Sequential substitutions in a 90-residue minibinder against an alphaproteobacterial CSD domain-containing protein

The target was a CSD domain-containing protein from Alphaproteobacteria, in a sequence that may represent one domain of it: MENHEGTVKFFNAERGFGFITPDGGGADVFVHISAVQRSGFEVLEPDQRLAFQTLPDRFGKGPKAINLSLLDGSASAGAPARDSAPSGDDDQPDLGDYNPE
The binder was a minibinder of 90 residues, with the starting sequence: SPEDGLAHKMWAFVSKRVPTKVASMIMNRIFRVVERARKGELKTVKEVEKALLRALKEIDRKTGKVSKRLIRRILRKFIREYRKVLRAAQ

Folding the sequences together gives this model.
């Protein structure tokens, strides 16, 4: 398997597929939502930058993407918030007194 | 899978010929038609073709980006790839 970098061109979570455009050119790479979720993302967004690997499609002419990760390296692959206490005993009100930073 | 191959080949064809948003609309309708056929709602290749033709005309009404010539080319390519899906399911 080869490592690639690219940009999400299209993704539709309801239909469960998308396409990633590789940086080096060539054909867009198919990605199925199961591979997205195995990689720790819930969904992909257009223009999102990813590292990924490709597998050839036996009966098609295009590869498919697996093992996705963010290129900026700052995200934990779209996992739930790092706050480990969603059942935290502190209930946050949804009021406007929350100040943005 | 044969459906992944269909998706890849249809995207490669349409994404170079219409804006990305229009290509996305086309792909969504392709998979809707394939799903309907898998569920038995469309029983023949002709019914599948007519359903996609209607969808492509609707996209052209909304966008102006899917000419009659392009519709014919999309259908021809789709039917070729769709028959591979049918053969793999047998």
């Amino acid at each position: 398997m080869e490592n690639h970098e690219g940009t999400v061109k299209f993704f539709n979570a309801e239909r469960g597929f998308g396409f990633i455009t590789p940086d080096g050119g060539g054909a867009d790479v198919f990605v199925h939502i199961s591979a997205v979720q195995r990689s720790g993302f819930e969904v992909l967004e257009p223009d999102q930058r990813l590292a990924f690997q490709t597998l050839p499609d036996r009966f098609g002419k295009g590869p498919k993407a697996i093992n996705l990760s963010l290129l900026d390296g700052s995200a934990s692959a779209g996992a739930p918030a790092r706050d480990s206490a969603p059942s935290g005993d502190d209930d946050q009100p949804d009021l406007g007194d929350y100040n943005p930073e | 899978s044969p459906e992944d191959g269909l998706a890849h080949k249809m995207w490669a064809f349409v994404s170079k010929r219409v804006p990305t948003k229009v290509a996305s609309m086309i792909m969504n309708r392709i998979f809707r038609v394939v799903e309907r056929a898998r569920k038995g709602e469309l029983k023949t290749v002709k019914e599948v073709e007519k359903a996609l033709l209607r969808a492509l005309k609707e996209i052209d009404r909304k966008t102006g980006k899917v000419s009659k010539r392009l519709i014919r080319r999309i259908l021809r390519k789709f039917i070729r790839e769709y028959r591979k899906v049918l053969r793999a399911a047998q």
Every structure and every outcome described here was computed; none was measured in an assay.

1. The first variant carried two substitutions, A to G at position 7 in helix 1 and E to R at position 35 in helix 2. The pair on the target: probable impairment, of plain size, so the starting design remained the incumbent. Neither the start nor the variant was modelled in a pose that could be trusted, so no contact can be cited for either residue, before or after. The contacts therefore leave the result unexplained, and the two substitutions cannot be separated.

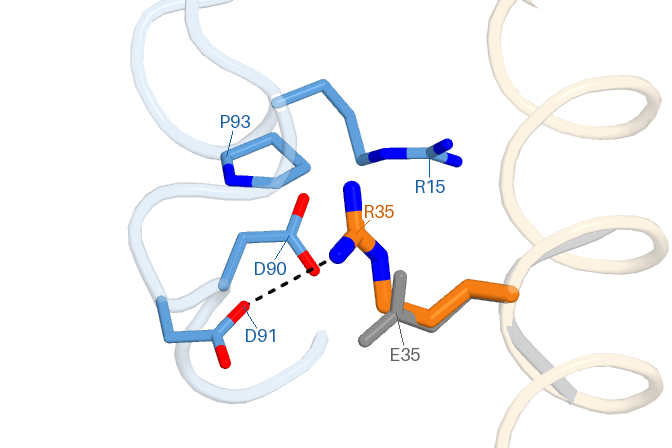
Close-up of E to R at position 35, the old binder laid onto the new pose, with the old side chain gray, the new one orange and target residues R15, D90, D91 and P93 blue. Each close-up shows one of several predicted models, with close polar atoms joined by dashes; a bond that most other predictions lack is treated as absent in the text.

2. The second variant combined A to W at position 7 in helix 1 with N to Y at position 28 in helix 2. What this pair did, basically, was reduce binding, by prediction, and the starting design was kept. Both substitutions put a large aromatic ring where a smaller side chain had been. Again neither design had a dependable modelled pose, so the contacts give no reason for the loss, and it cannot be assigned to either ring.

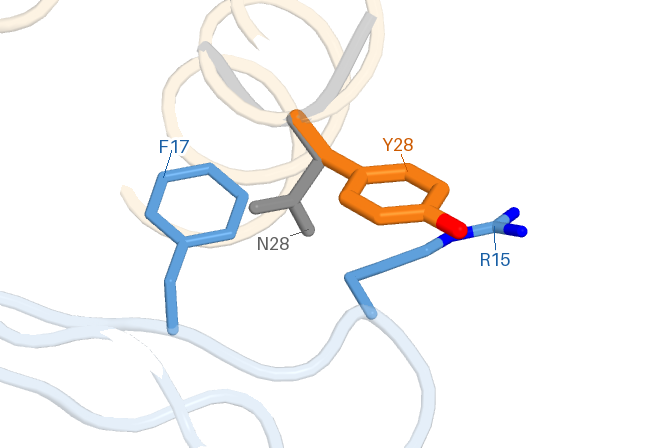
Close-up of N to Y at position 28, the old binder laid onto the new pose, with target residues R15 and F17.

3. The third variant held one substitution, F to V at position 31 in helix 2. Its binding outlook was likely positive, by a plain margin, and it became the incumbent. No reliable contact could be given for F31 in the start, whereas V31 was modelled against R15 and F17 of the target. A plausible reading is that the smaller, branched aliphatic side chain suited this spot better than the bulky ring did.

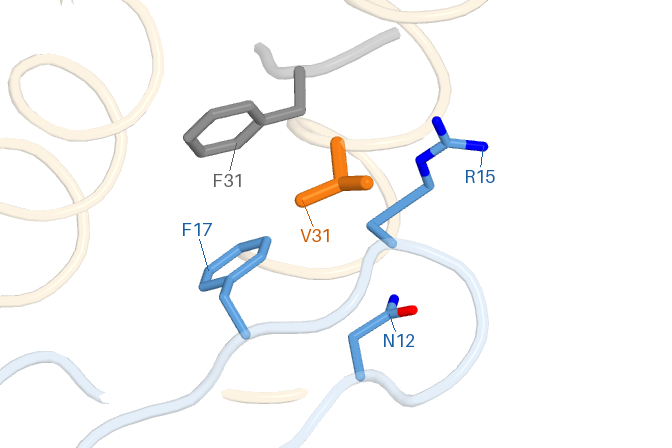
Close-up of F to V at position 31, with target residues N12, R15 and F17.

4. The next variant changed H to S at position 8 in helix 1. Relative to the incumbent, it seemed to disfavor complex formation with the target, a plain predicted loss, and it was not carried forward. In the incumbent, the binder's H8 lay against target F19 and G62 and its side chain hydrogen-bonded to the backbone of target K61. With S8 the trusted pose was lost. Serine is probably too small to replace the surface that the histidine ring offered F19.

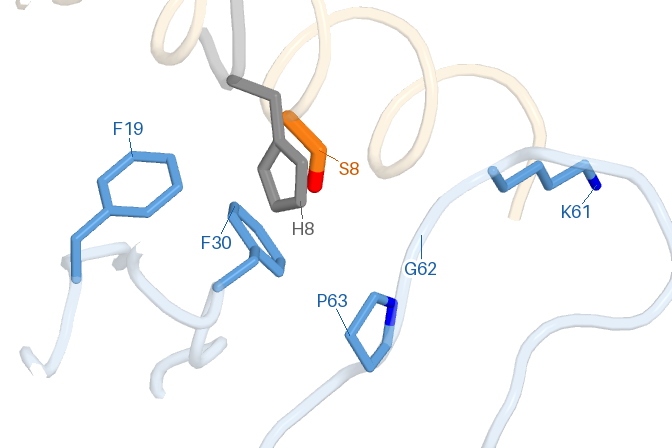
Close-up of H to S at position 8, with target residues F19, F30, K61, G62 and P63.

5. This variant paired S to R at position 24 with V to M at position 31, both in helix 2. With the two swapped in, the binder ended up a weaker binder by prediction, and the incumbent stood. Before the change, S24 rested on target F10, and V31 touched target R15 and F17; afterwards neither position had a dependable contact. A long, charged arginine may sit poorly beside the phenylalanine F10, but the methionine could equally have been responsible.

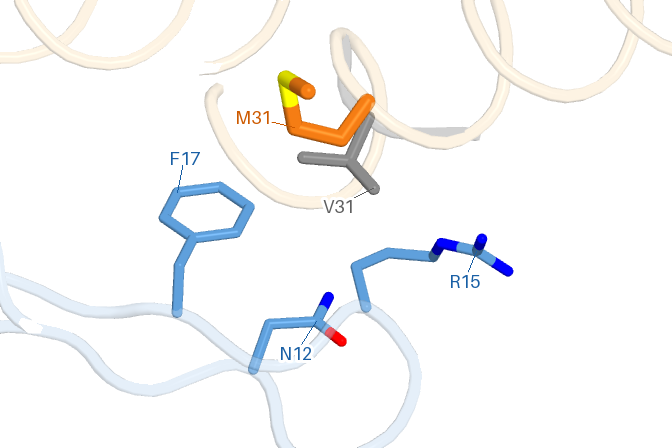
Close-up of V to M at position 31, the variant laid onto the earlier design's pose, with target residues N12, R15 and F17.

6. Here the single substitution was W to N at position 11 in helix 1. Predicted outcome: loss of affinity, of plain size, and the incumbent was retained. W11 had covered K9, F10, F19 and D28 of the target and had also hydrogen-bonded to D28. None of this could be placed with confidence once asparagine was there. Asparagine can still form hydrogen bonds, so the likelier cost was the large aromatic surface that had lain against the two phenylalanines.

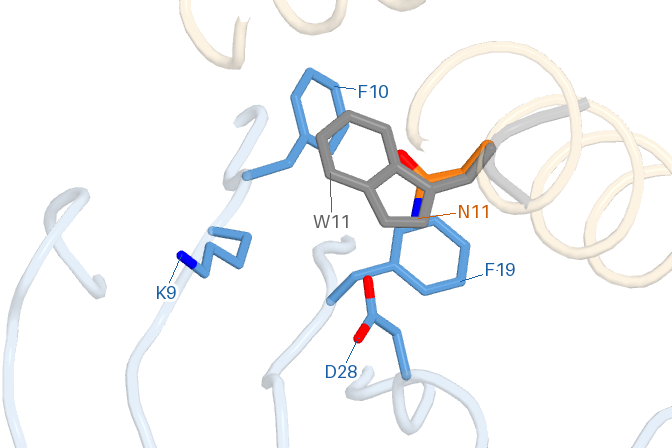
Close-up of W to N at position 11, the variant laid onto the earlier design's pose, with target residues K9, F10, F19 and D28.

7. The variant that followed carried M to R at position 27 and R to K at position 38, both in helix 2. The pair on the target: probable impairment, and a large one, so the incumbent was unchanged. M27 had been lodged against target F10 and F17, while R38 stood near target R15, positive charge facing positive charge. The variant gave no pose to rely on. Because lysine keeps the charge of arginine, the charged residue in place of M27 is the more likely cause, though the pair was never separated.

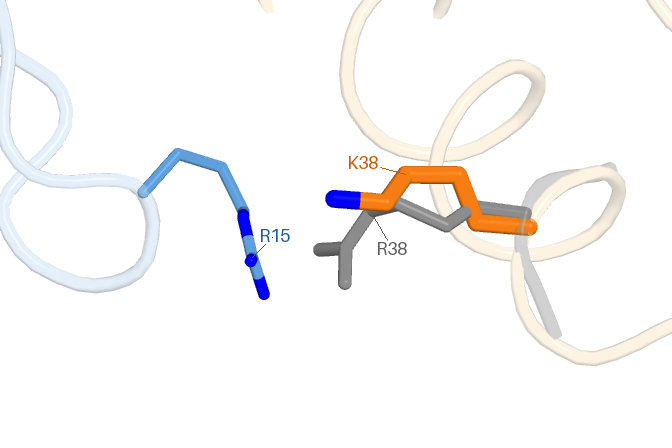
Close-up of R to K at position 38, the variant laid onto the earlier design's pose, with target residue R15.

8. Two helix 2 positions changed together in this variant, N to F at position 28 and V to L at position 31. What the pair did, basically, was reduce binding, with a large predicted drop, and it was set aside. N28 had touched target F10 and hydrogen-bonded to target N12; V31 had met target R15 and F17. No contact at either position survived with confidence. The side chain of phenylalanine cannot hydrogen-bond to N12 as asparagine did, which may have contributed, but the leucine shares the doubt.

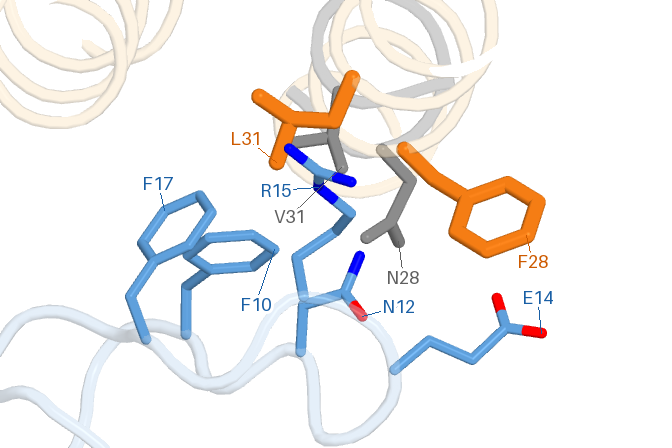
Close-up of V to L at position 31 and N to F at position 28, with target residues F10, N12, E14, R15 and F17.

9. In this variant the substitution was A to Y at position 7 in helix 1. Its binding outlook was likely positive, by a large margin, and it became the incumbent. The listed contact was the same before and after: both A7 and Y7 lay against target F17. The difference was presumably in how much they offered, since tyrosine brings an aromatic ring to F17 where alanine has only a methyl group.

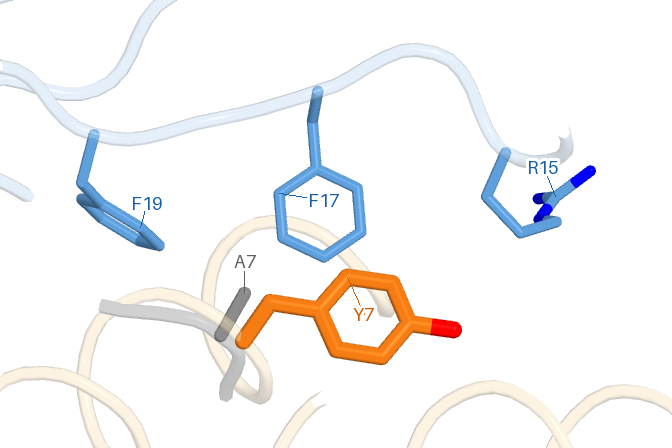
Close-up of A to Y at position 7, with target residues R15, F17 and F19.

10. Position 28 in helix 2 was changed again, this time alone, from N to K. Relative to the incumbent, the substitution seemed to disfavor complex formation with the target, strongly so by prediction, and it was dropped. K28 still lay against target F10, as N28 had, but the hydrogen bond to target N12 was gone. As this was the only listed contact to disappear, its loss is the simplest explanation for the drop.

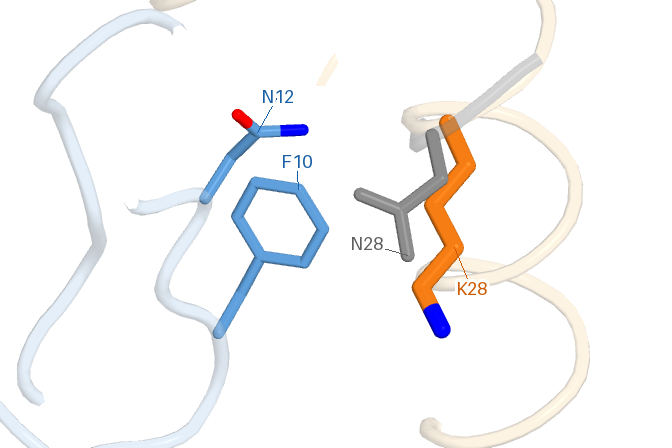
Close-up of N to K at position 28, with target residues F10 and N12.

11. This variant returned position 31 in helix 2 from V to F, the residue of the starting design. With the swap made, the binder ended up a far weaker binder by prediction, and the incumbent stood. V31 had touched target R15 and F17, and the variant lost its trustworthy pose. The result mirrored the earlier exchange at this position, and again suggests that a full aromatic ring was too bulky there.

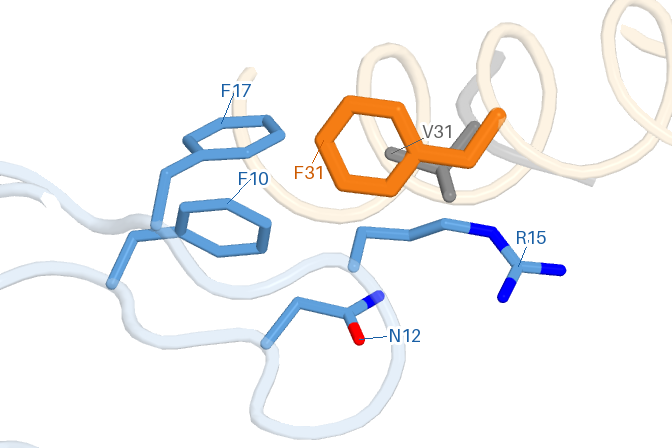
Close-up of V to F at position 31, with target residues F10, N12, R15 and F17.

12. Near the start of helix 1, D was changed to F at position 4. Predicted outcome: gain of affinity, of plain size, and the variant became the incumbent. D4 had touched only target F30, whereas F4 reached target F17, F30 and H32. Elsewhere, the binder's V31 also came up against target N12. The likely reason is that an aromatic side chain suits a patch of aromatic residues better than a charged carboxylate does.

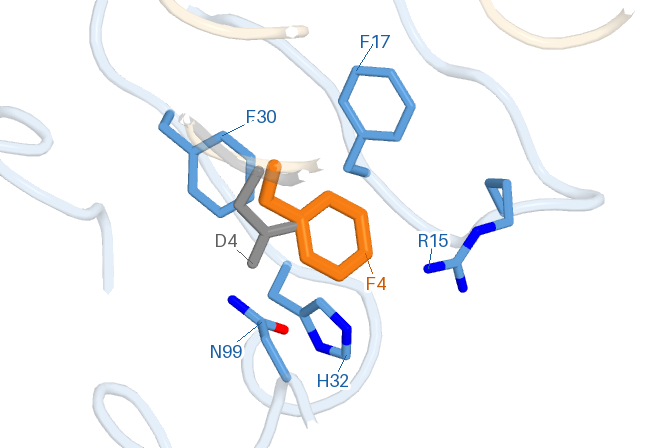
Close-up of D to F at position 4, the old binder laid onto the new pose, with target residues R15, F17, F30, H32 and N99.

13. The variant here joined H to Y at position 8 in helix 1 with E to D at position 35 in helix 2. The pair on the target: probable improvement, of plain size, and it became the incumbent. Y8 kept the contacts of H8 with target F19 and G62 but gave up the hydrogen bond to the backbone of target K61. E35 had formed a salt bridge with target R15, and D35 held no lasting contact. The pose also shifted. On paper the listed contacts became fewer, so they do not explain the gain, and neither substitution can claim it.

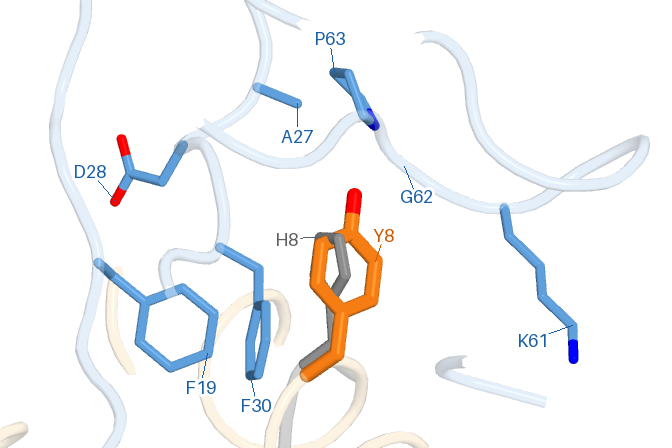
Close-up of H to Y at position 8, with target residues F19, A27, D28, F30, K61, G62 and P63.

14. At position 3 in helix 1, E was changed to M. What this did, basically, was leave binding about as it was, by prediction, and the incumbent was kept. E3 had formed a salt bridge with target R15; M3 found no steady partner on the target. The pose shifted, and D35 of the binder now lay against R15. That new contact may have made up for the lost one, as aspartate also carries a negative charge.

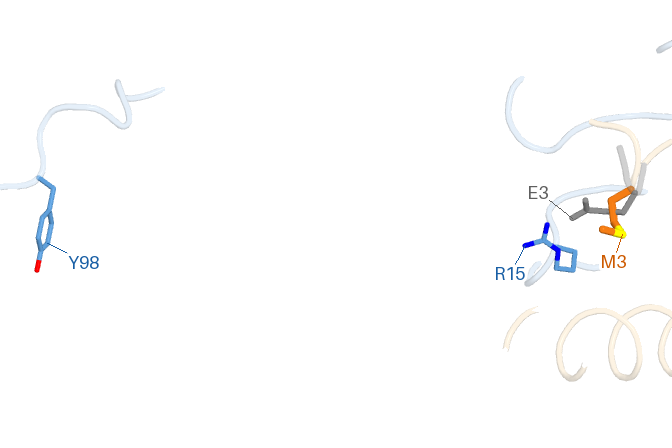
Close-up of E to M at position 3, with target residues R15 and Y98.

15. This variant carried S to N at position 15 in helix 1 and V to A at position 31 in helix 2. Its binding outlook was likely negative, by a plain margin, and it was not carried forward. S15 had made only marginal contact with target D28, while N15 hydrogen-bonded to it. A31 kept the contact with target R15 but lost the one with F17. The pose shifted, and D35 came to rest on R15. Alanine's smaller hydrophobic surface is the probable weakness, though the paired change leaves this unproven.

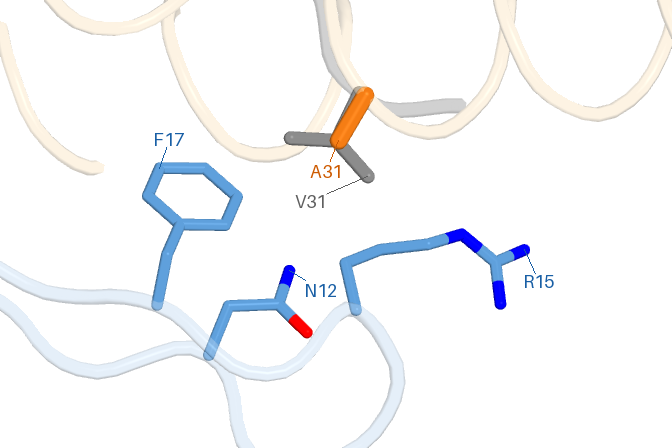
Close-up of V to A at position 31, with target residues N12, R15 and F17.

16. Two changes near the start of helix 1 came together here, P to A at position 2 and F to Y at position 4. Relative to the incumbent, the pair seemed to leave complex formation with the target about unaffected, and the incumbent stood. Position 2 had no steady contact with the target before or after. F4 had touched target F17, F30, H32 and Y98. In a shifted pose, Y4 lost Y98, came against R15, and hydrogen-bonded to H32 and to R15, including its backbone. The polar gains probably offset the lost aromatic contact.

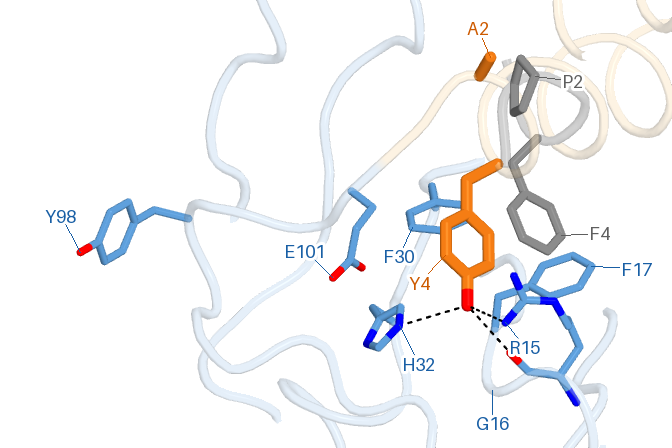
Close-up of F to Y at position 4 and P to A at position 2, with target residues R15, G16, F17, F30, H32, Y98 and E101.

17. The last variant made the change from F to Y at position 4 by itself. With it swapped in, the binder ended up binding much like the incumbent, by prediction, and it was not adopted. Y4 again lay against target F17, F30 and H32, lost Y98, and hydrogen-bonded to H32 and to the backbone of R15, in a pose that had shifted. As before, the added hydroxyl group seems to have gained about as much as it cost.

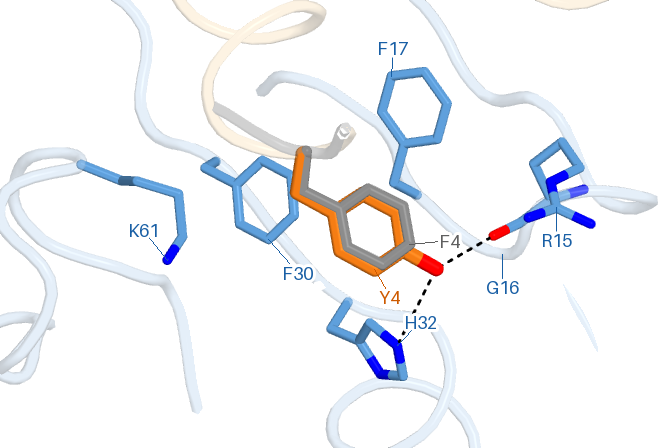
Close-up of F to Y at position 4, the old binder laid onto the new pose, with target residues R15, G16, F17, F30, H32 and K61.

The best design overall was therefore the variant of the thirteenth trial. It differed from the start by F at position 4, Y at position 7, Y at position 8, V at position 31 and D at position 35, and was predicted to be far better than the start, in a pose modelled with confidence: SPEFGLYYKMWAFVSKRVPTKVASMIMNRIVRVVDRARKGELKTVKEVEKALLRALKEIDRKTGKVSKRLIRRILRKFIREYRKVLRAAQ

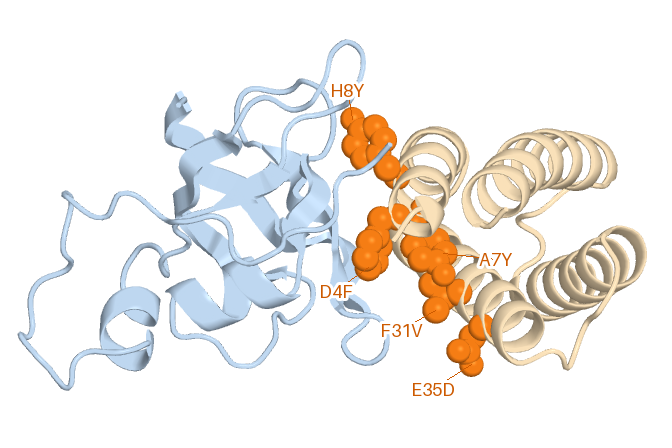
The whole final complex, with the target pale blue, the binder pale orange and the side chains that differ from the start shown as orange spheres.

What this target wants from a binder, as far as the predictions go, is a largely aromatic and hydrophobic face across two helices, set against F10, F17, F19 and F30. In helix 1, the predictions favored an aromatic side chain at position 4, where F and Y did about equally well, and tyrosine at position 7. Tryptophan at position 7 was seen only beside another change, before any reliable pose existed, so it remains unjudged. Position 11 favored tryptophan over asparagine. Position 8 favored a ring over serine, and tyrosine was acceptable there, though its own share in the gain is unknown.

In helix 2, position 31 favored valine. Phenylalanine was worse in both direct comparisons, while methionine, leucine and alanine did worse only in company with other changes. Position 28 favored asparagine, which touches F10 and hydrogen-bonds to N12; lysine alone was much worse. Small S24 and hydrophobic M27 also face the phenylalanines, and arginine is best avoided at both, with the caution that each was tested only in a pair.

Charge near the target's R15 appeared less decisive. The salt bridge from E3 could be lost at little predicted cost, and the one from E35 was lost in a variant that improved. Acidic residues remain a sensible choice there, while the binder's own R38, positive beside positive, is an unresolved weakness: its only replacement, lysine, kept the charge and came with another change.